The target is the HTH marR-type domain-containing protein from Sphingomonas, and the binder is an antibody Fv, its heavy chain marked H: and its light chain L:, each numbered sequentially.

Target sequence: MFVEPRWDMLLDLYVARLKELKISVSSLCVAANIPTTTALRHIAELVQHGEIKRTPDPTDQRRAFLDLSDHTFARMNDWIDHCL

Starting binder sequence: VH: QVQLVQSGAEVKKPGSSVKVSCKASGGSIDDFETSWVRQAPGQGLEWMGWILSIYDVTNYAQKFQGRVIITADESSNTAYMELNSLKSEDTAVYYCAKADLEIDLYRDTLGSMGLDIWGQGTMVTVSS VL: DIVLTQTPLSLPVSLGDQASISCRSSQSLLHSDGNTYLHWYLQKPGQSPKLLIYKVSNRDSGVPDRFSGSGSGTDFTLKISRVEAEDLGVYFCSQESHSEPETFGAGTKLELK

In silico complex, binder last:
Amino acid sequence: MFVEPRWDMLLDLYVARLKELKISVSSLCVAANIPTTTALRHIAELVQHGEIKRTPDPTDQRRAFLDLSDHTFARMNDWIDHCL
Amino acid sequence: QVQLVQSGAEVKKPGSSVKVSCKASGGSIDDFETSWVRQAPGQGLEWMGWILSIYDVTNYAQKFQGRVIITADESSNTAYMELNSLKSEDTAVYYCAKADLEIDLYRDTLGSMGLDIWGQGTMVTVSS
Amino acid sequence: DIVLTQTPLSLPVSLGDQASISCRSSQSLLHSDGNTYLHWYLQKPGQSPKLLIYKVSNRDSGVPDRFSGSGSGTDFTLKISRVEAEDLGVYFCSQESHSEPETFGAGTKLELK
């Protein structure tokens, strides 16, 4: 009830970006701790809406990396500054 | 349970193209990997390619690279396989099949767990 | 491409016999994480293939426990402890390496003597 998986995914990506870490699709799915197909749908929705970017690995088509869009990163900075 | 229903049999001339459809019900095509496999009369199974439709990612067998196009349409819940420049040796039954996805944390990839649901097959006959 | 070689190509049996089918890969299918993506299918006459075993030894839902898979590296075996009439047909092994195209063995026909 108090957990919003899409917000948790954005927070995980926000922290990763601050730490300069690459986050894979598979790693984000596991971190979300929800069924894989549900996590994949949330990621696809976030990509479609421009909140995050998916970058395929050219050497392994089954792997891709995720990062916040610059727009969403800036928006999250504003939200966190406002709340703190 | 997911079911896959394919389009009907086709007779084609050499040099033409065929597009076979694979409609899913009981689940979304975005939730699984769809593969295309063919079987020439009296012969074994030959993998052609797969699509991970949620991200529109495809992978083709080298033999078919440049001749096959695998697509998916989420709005109709249907996957497609188009084979161009048909030859008589392309006469076969064409199957679509789904695989559930598994997360491979070591390789950071999505893997499959075998093709657990198959369509009924579509006979494509190429003759002059 | 990874070549899968099945032996025998034809296996005549009597009902109630134990059957053993071999699949040998041209290169190791062992992944560094310990997984091996080697699967087994049964195709009965006039039907689509059906998954029996995935990842070497895991039975698909509804598959009887008389079917068992084993092996590692390049050598894999499917065993049927007591063949029933419904088990007759062609058995295929397949592999999916993430770095190589997916391939199938040529098939083993399980048939009555």

Structures here are computed models, and every effect on binding reported below comes from a computed score of the interface, not from an experiment.

Trial 1 makes the substitution H:L101I in CDR-H3, and predicted affinity is much higher than for the starting design. Leucine at this position barely reaches the target's L40, whereas isoleucine packs against it. The two side chains are equally greasy and equal in size, so the likely benefit is one of shape: the branch sits closer to the backbone and seems to meet L40 better. Nearby, H:V57 now touches the target's Q61, and H:L110 reaches V25 and S26. H:L101I becomes part of the working design.

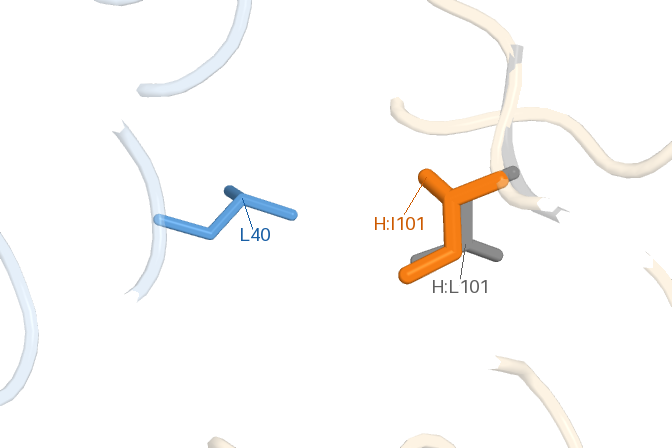
H:L101I, with the old side chain in gray, the new one in orange and the target's L40 in blue. In every panel, a dashed line is a polar contact in that particular model; some don't hold up in repeat predictions, and the text doesn't count them.

Trial 2 tests H:T109S, also in CDR-H3, and the result scores below the working design. Threonine packs on the target's R62 and R63. Serine still does, and its backbone gains a hydrogen bond to S26, so the direct contacts do not account for the drop. Elsewhere H:L105 loses its contact with V30. One possible reason is the missing methyl group, which leaves less nonpolar surface beside the two arginines. Threonine stays.

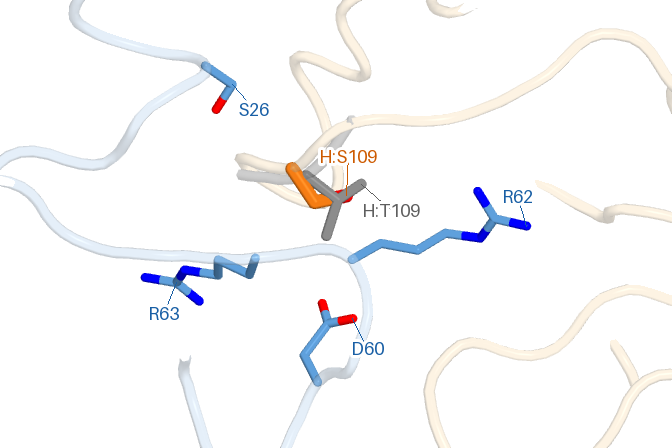
H:T109S, shown with the target's S26, D60, R62 and R63.

Trial 3 places an acid in CDR-H2 with H:I54D, and it is predicted to bind much worse. Isoleucine 54 lies against the target's L40, R41 and A44. With aspartate, the model no longer settles on a confident placement for this residue, so its new contacts cannot be read. The probable problem is a charged group where L40 and A44 offer nonpolar surface; having R41 close by does not appear to compensate. The working design keeps isoleucine.

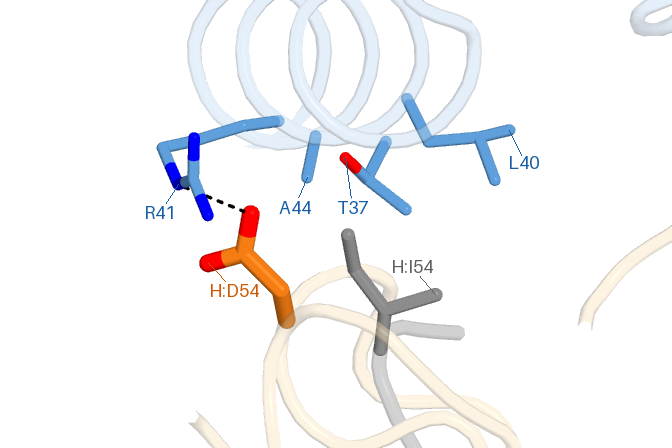
H:I54D, shown with the target's T37, L40, R41 and A44.

Trial 4 moves one residue along CDR-H2 with H:Y55F, which is predicted to improve binding. The tyrosine side chain hydrogen-bonds to the backbone of the target's L40 and packs on L40, I43, A44 and R54. Phenylalanine gives up that hydrogen bond but retains all four packing contacts. The inference is that a hydroxyl is costly to bury in this largely nonpolar patch, more so than its hydrogen bond repays. A salt bridge from L:E96 to R62 also appears in the model. Phenylalanine is carried forward.

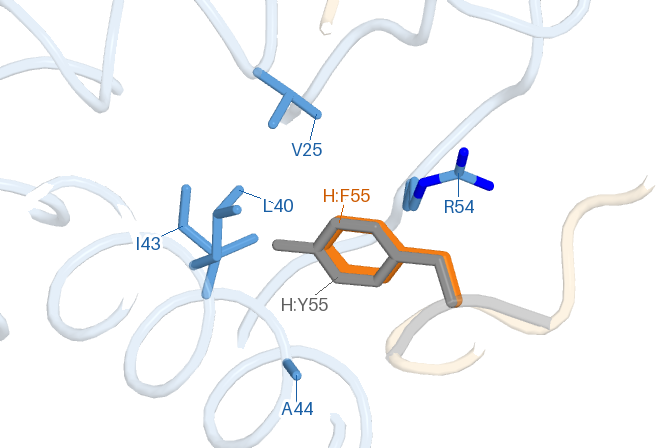
H:Y55F, shown with the target's V25, L40, I43, A44 and R54.

Trial 5 combines two substitutions, H:D30N in CDR-H1 and H:G111N in CDR-H3, and the pair scores above the working design. Neither position does much at the interface. Aspartate 30 sits at the edge of contact with the target's R41, and asparagine there has no steady contact; residue 111 only grazes R62 before and after. H:L105 gains a contact with S26, but H:D108 loses a hydrogen bond to S26, H:L110 loses its touch on S26, and the L:E96 salt bridge to R62 disappears. The contacts therefore do not explain the gain, and nothing separates the two changes. Both are adopted together.

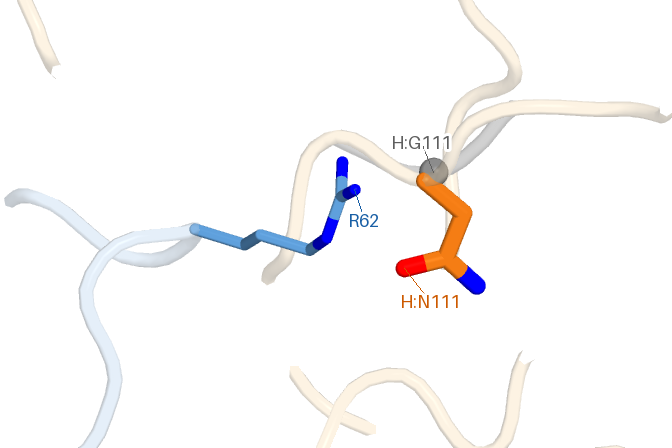
H:G111N, one of the two substitutions in this trial, shown with the target's R62.

Trial 6 returns to CDR-H2 with H:F55W, and predicted affinity is lower. In the working design phenylalanine packs on the target's V25, L40, I43, A44 and R54. Tryptophan holds on to I43 and R54 only, and neighboring H:I54 loses R41. Both side chains are aromatic, so the likeliest difference is size: the larger ring system seems not to fit the space that phenylalanine fills. Phenylalanine remains.

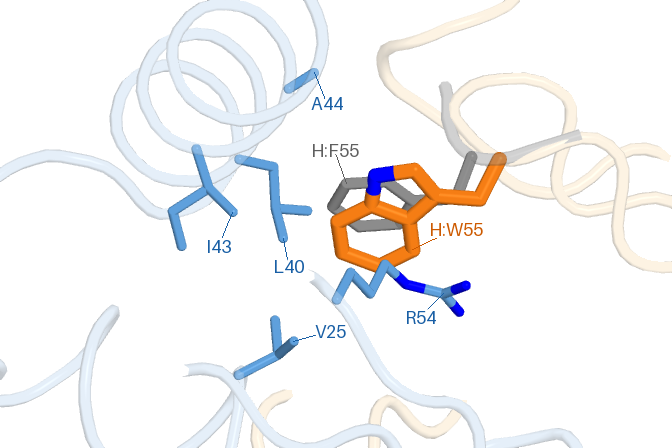
H:F55W, shown with the target's V25, L40, I43, A44 and R54.

Trial 7 trims a side chain in CDR-H3 with H:I103V, and the computed score is about level with that of the working design. Isoleucine packs on the target's S26, C29, V30 and T36; valine, one carbon shorter, keeps S26 and V30. H:L110 picks up S26, while H:L105 loses it, as does the backbone of H:T109. A plausible reading is that a branched nonpolar side chain against V30 is enough here, and that the outer contacts add little. With no gain to bank, isoleucine is kept.

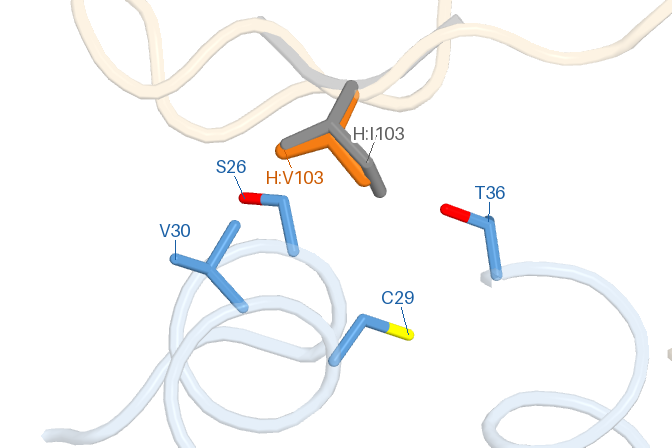
H:I103V, shown with the target's S26, C29, V30 and T36.

Trial 8 puts proline in CDR-H2 with H:I54P, which is computed to be unfavorable. Isoleucine's packing on the target's L40, R41 and A44 shrinks to a faint touch on A44, and H:V57 loses Q61. A new salt bridge from L:E102 to R62 does not make up the difference. Proline is nonpolar, so polarity is not the issue; its compact, rigid ring probably cannot reach what isoleucine reaches. The working design is unchanged.

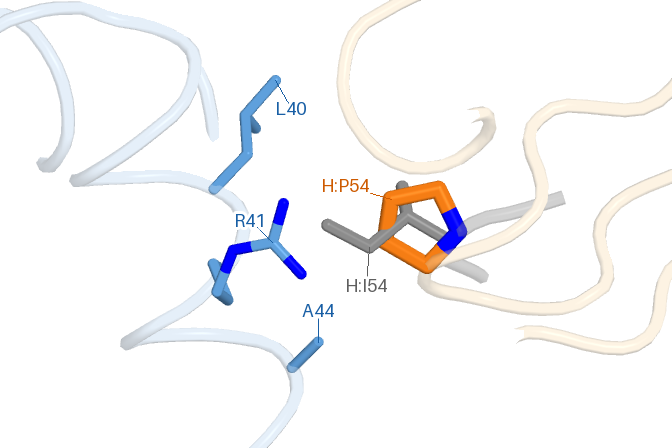
H:I54P, shown with the target's L40, R41 and A44.

Trial 9 introduces a positive charge in CDR-H3 with H:S112R, and it is predicted to impair binding severely. Serine 112 hardly meets the target, coming only near R62. The arginine does pack on R62, so this substitution adds contact and still loses. Like charges repel, which is the probable cause. Around it, H:L105 loses S26, H:L110 loses V25, and the backbone hydrogen bond from H:T109 to S26 is gone. Serine stays.

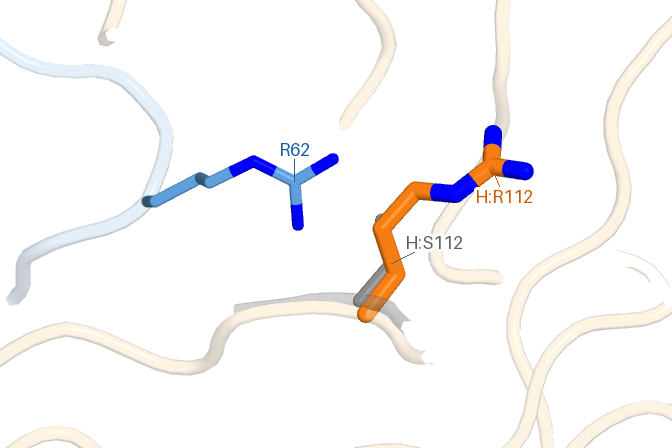
H:S112R, shown with the target's R62.

Trial 10 pairs H:D31T in CDR-H1 with H:W50D in CDR-H2, and the double change scores far below the working design. Aspartate 31 packs on the target's T37 and forms a salt bridge with R41; threonine packs on T37, L40 and R41 but cannot form the salt bridge. Tryptophan 50 packs on R62, and aspartate in its place has no steady contact. H:F55 also slips off L40 and I43 onto R62. Losing a charge pair and an aromatic contact could each hurt, but this trial cannot divide the blame. Neither substitution is kept.

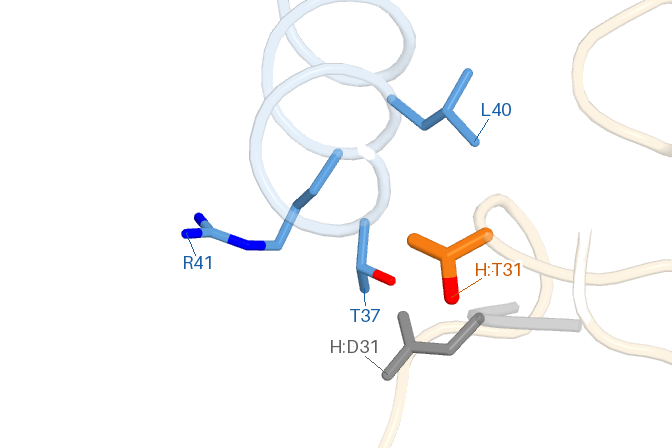
H:D31T, one of the two substitutions in this trial, shown with the target's T37, L40 and R41.

Trial 11 changes the tryptophan alone, with H:W50Q, and it is predicted to bind much worse. Glutamine makes no steady contact with the target, so the packing on R62 is lost, and no other change in contacts accompanies it. A broad aromatic surface suits an arginine side chain, and glutamine offers none, which probably explains the cost. This shows that losing tryptophan can be very harmful by itself, though the share owed to H:D31T in the previous trial stays unknown. Tryptophan remains.

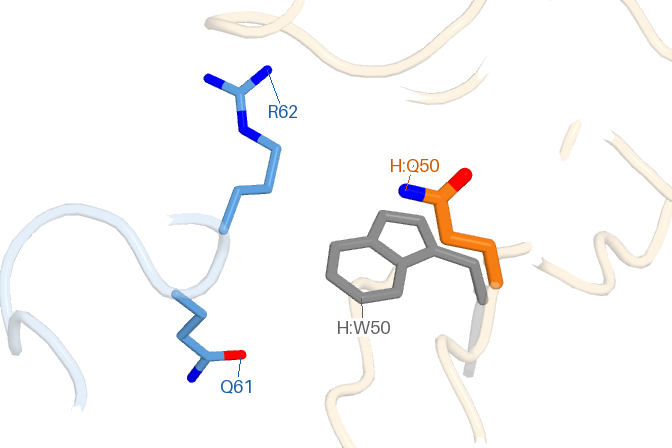
H:W50Q, shown with the target's Q61 and R62.

Trial 12 removes a charge in CDR-H3 with H:D108N, and predicted affinity falls sharply. Aspartate hydrogen-bonds to the target's S24 and packs on S24 and R63. Asparagine, nearly the same size, keeps the packing but not the hydrogen bond. The negative charge that suits nearby R63 is also gone, and these two losses are the likely reason. Smaller shifts follow: H:V57 leaves Q61, H:I103 leaves C29, and H:L105 leaves S26. The working design retains aspartate.

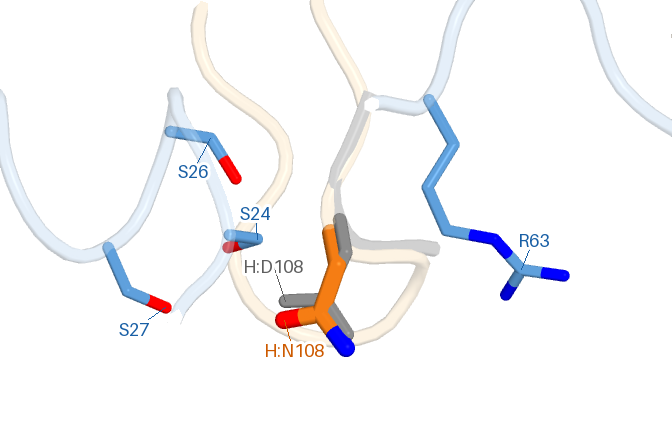
H:D108N, shown with the target's S24, S26, S27 and R63.

Trial 13 swaps a greasy side chain for a smaller, more polar one in CDR-H3, H:L110T, and is computed to be strongly unfavorable. Leucine packs on the target's V25 and L40, and threonine on neither. One backbone-to-backbone hydrogen bond with R62 survives, but a second hydrogen bond from the binder's backbone to R62 does not. H:W50 also loses its packing on R62. New salt bridges from L:E96 and L:E102 to R62 fail to offset this. The loss of nonpolar contact is the simplest explanation. Leucine stays.

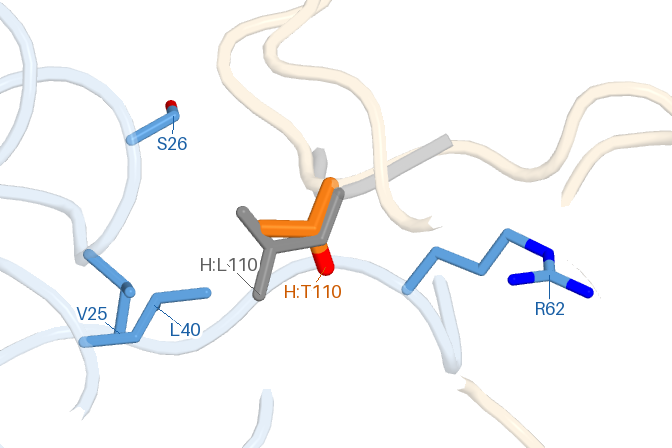
H:L110T, shown with the target's V25, S26, L40 and R62.

Trial 14 tries a milder change in CDR-H2, H:I54V, and the score barely moves from that of the working design. Valine keeps the packing on the target's L40 but gives up R41 and A44. H:V57 loses Q61, while L:E102 gains a salt bridge to R62. Since valine is also branched and nonpolar, contact with L40 may be what matters most at this position. Isoleucine is retained.

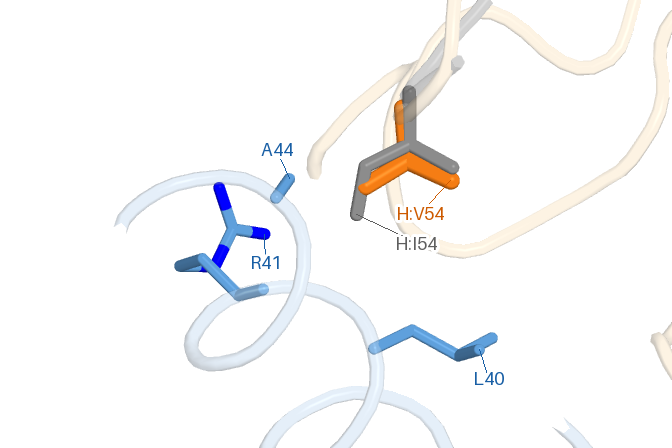
H:I54V, shown with the target's L40, R41 and A44.

Trial 15 cuts back a CDR-H3 side chain with H:L105A, and predicted affinity is essentially the same. Leucine packs on the target's S26 and V30; alanine only just reaches them. H:L110 gains S26, and the backbone of H:D104 gains a hydrogen bond to S26. Either these offset the loss, or the leucine contributes little to begin with. The working design stands as it was.

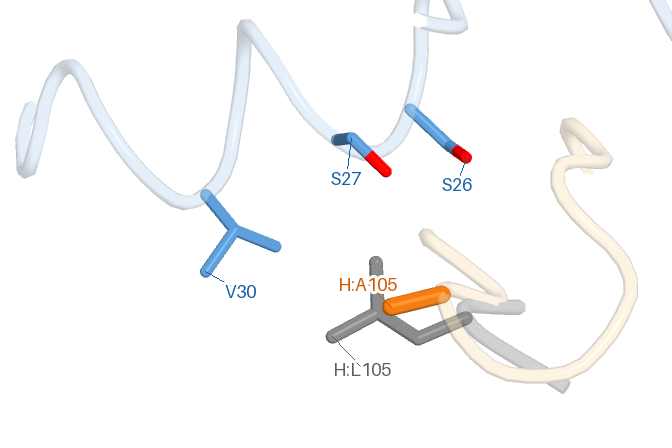
H:L105A, shown with the target's S26, S27 and V30.

The best design overall is therefore the one reached in trial 5, carrying H:L101I, H:Y55F, H:D30N and H:G111N. It is predicted to bind far better than the starting design.

Final binder sequence: VH: QVQLVQSGAEVKKPGSSVKVSCKASGGSINDFETSWVRQAPGQGLEWMGWILSIFDVTNYAQKFQGRVIITADESSNTAYMELNSLKSEDTAVYYCAKADIEIDLYRDTLNSMGLDIWGQGTMVTVSS VL: DIVLTQTPLSLPVSLGDQASISCRSSQSLLHSDGNTYLHWYLQKPGQSPKLLIYKVSNRDSGVPDRFSGSGSGTDFTLKISRVEAEDLGVYFCSQESHSEPETFGAGTKLELK

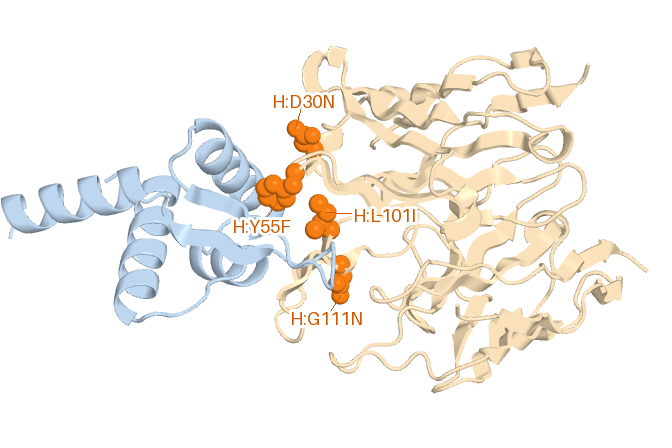
The whole final complex, with the target in pale blue, the binder in pale orange and the side chains that differ from the start as orange spheres.

For this target, the predictions favor a nonpolar core around L40, with positive charges at its edge met by aromatic or acidic groups. H:I54, H:F55, H:I101 and H:L110 form the core. Position 54 wants a branched nonpolar side chain: valine serves about as well as isoleucine, proline is worse, and aspartate much worse. Position 55 favors phenylalanine, without tyrosine's hydroxyl or tryptophan's bulk. Isoleucine is preferred to leucine at 101, and leucine should not give way to threonine at 110.

Around the core, H:W50 covers R62 and should stay aromatic, while H:D108 should keep its acid near S24 and R63. Threonine is favored over serine at 109, for reasons the contacts leave unclear. H:D31 pairs with R41 and is sensible to keep, although it was never tested alone. H:I103 and H:L105 leave more freedom, since valine and alanine, respectively, cost almost nothing. The asparagines at 30 and 111 help as a pair, without a clear mechanism. The main things to avoid are added positive charge near R62, as at position 112, and polar or charged side chains pressed against L40.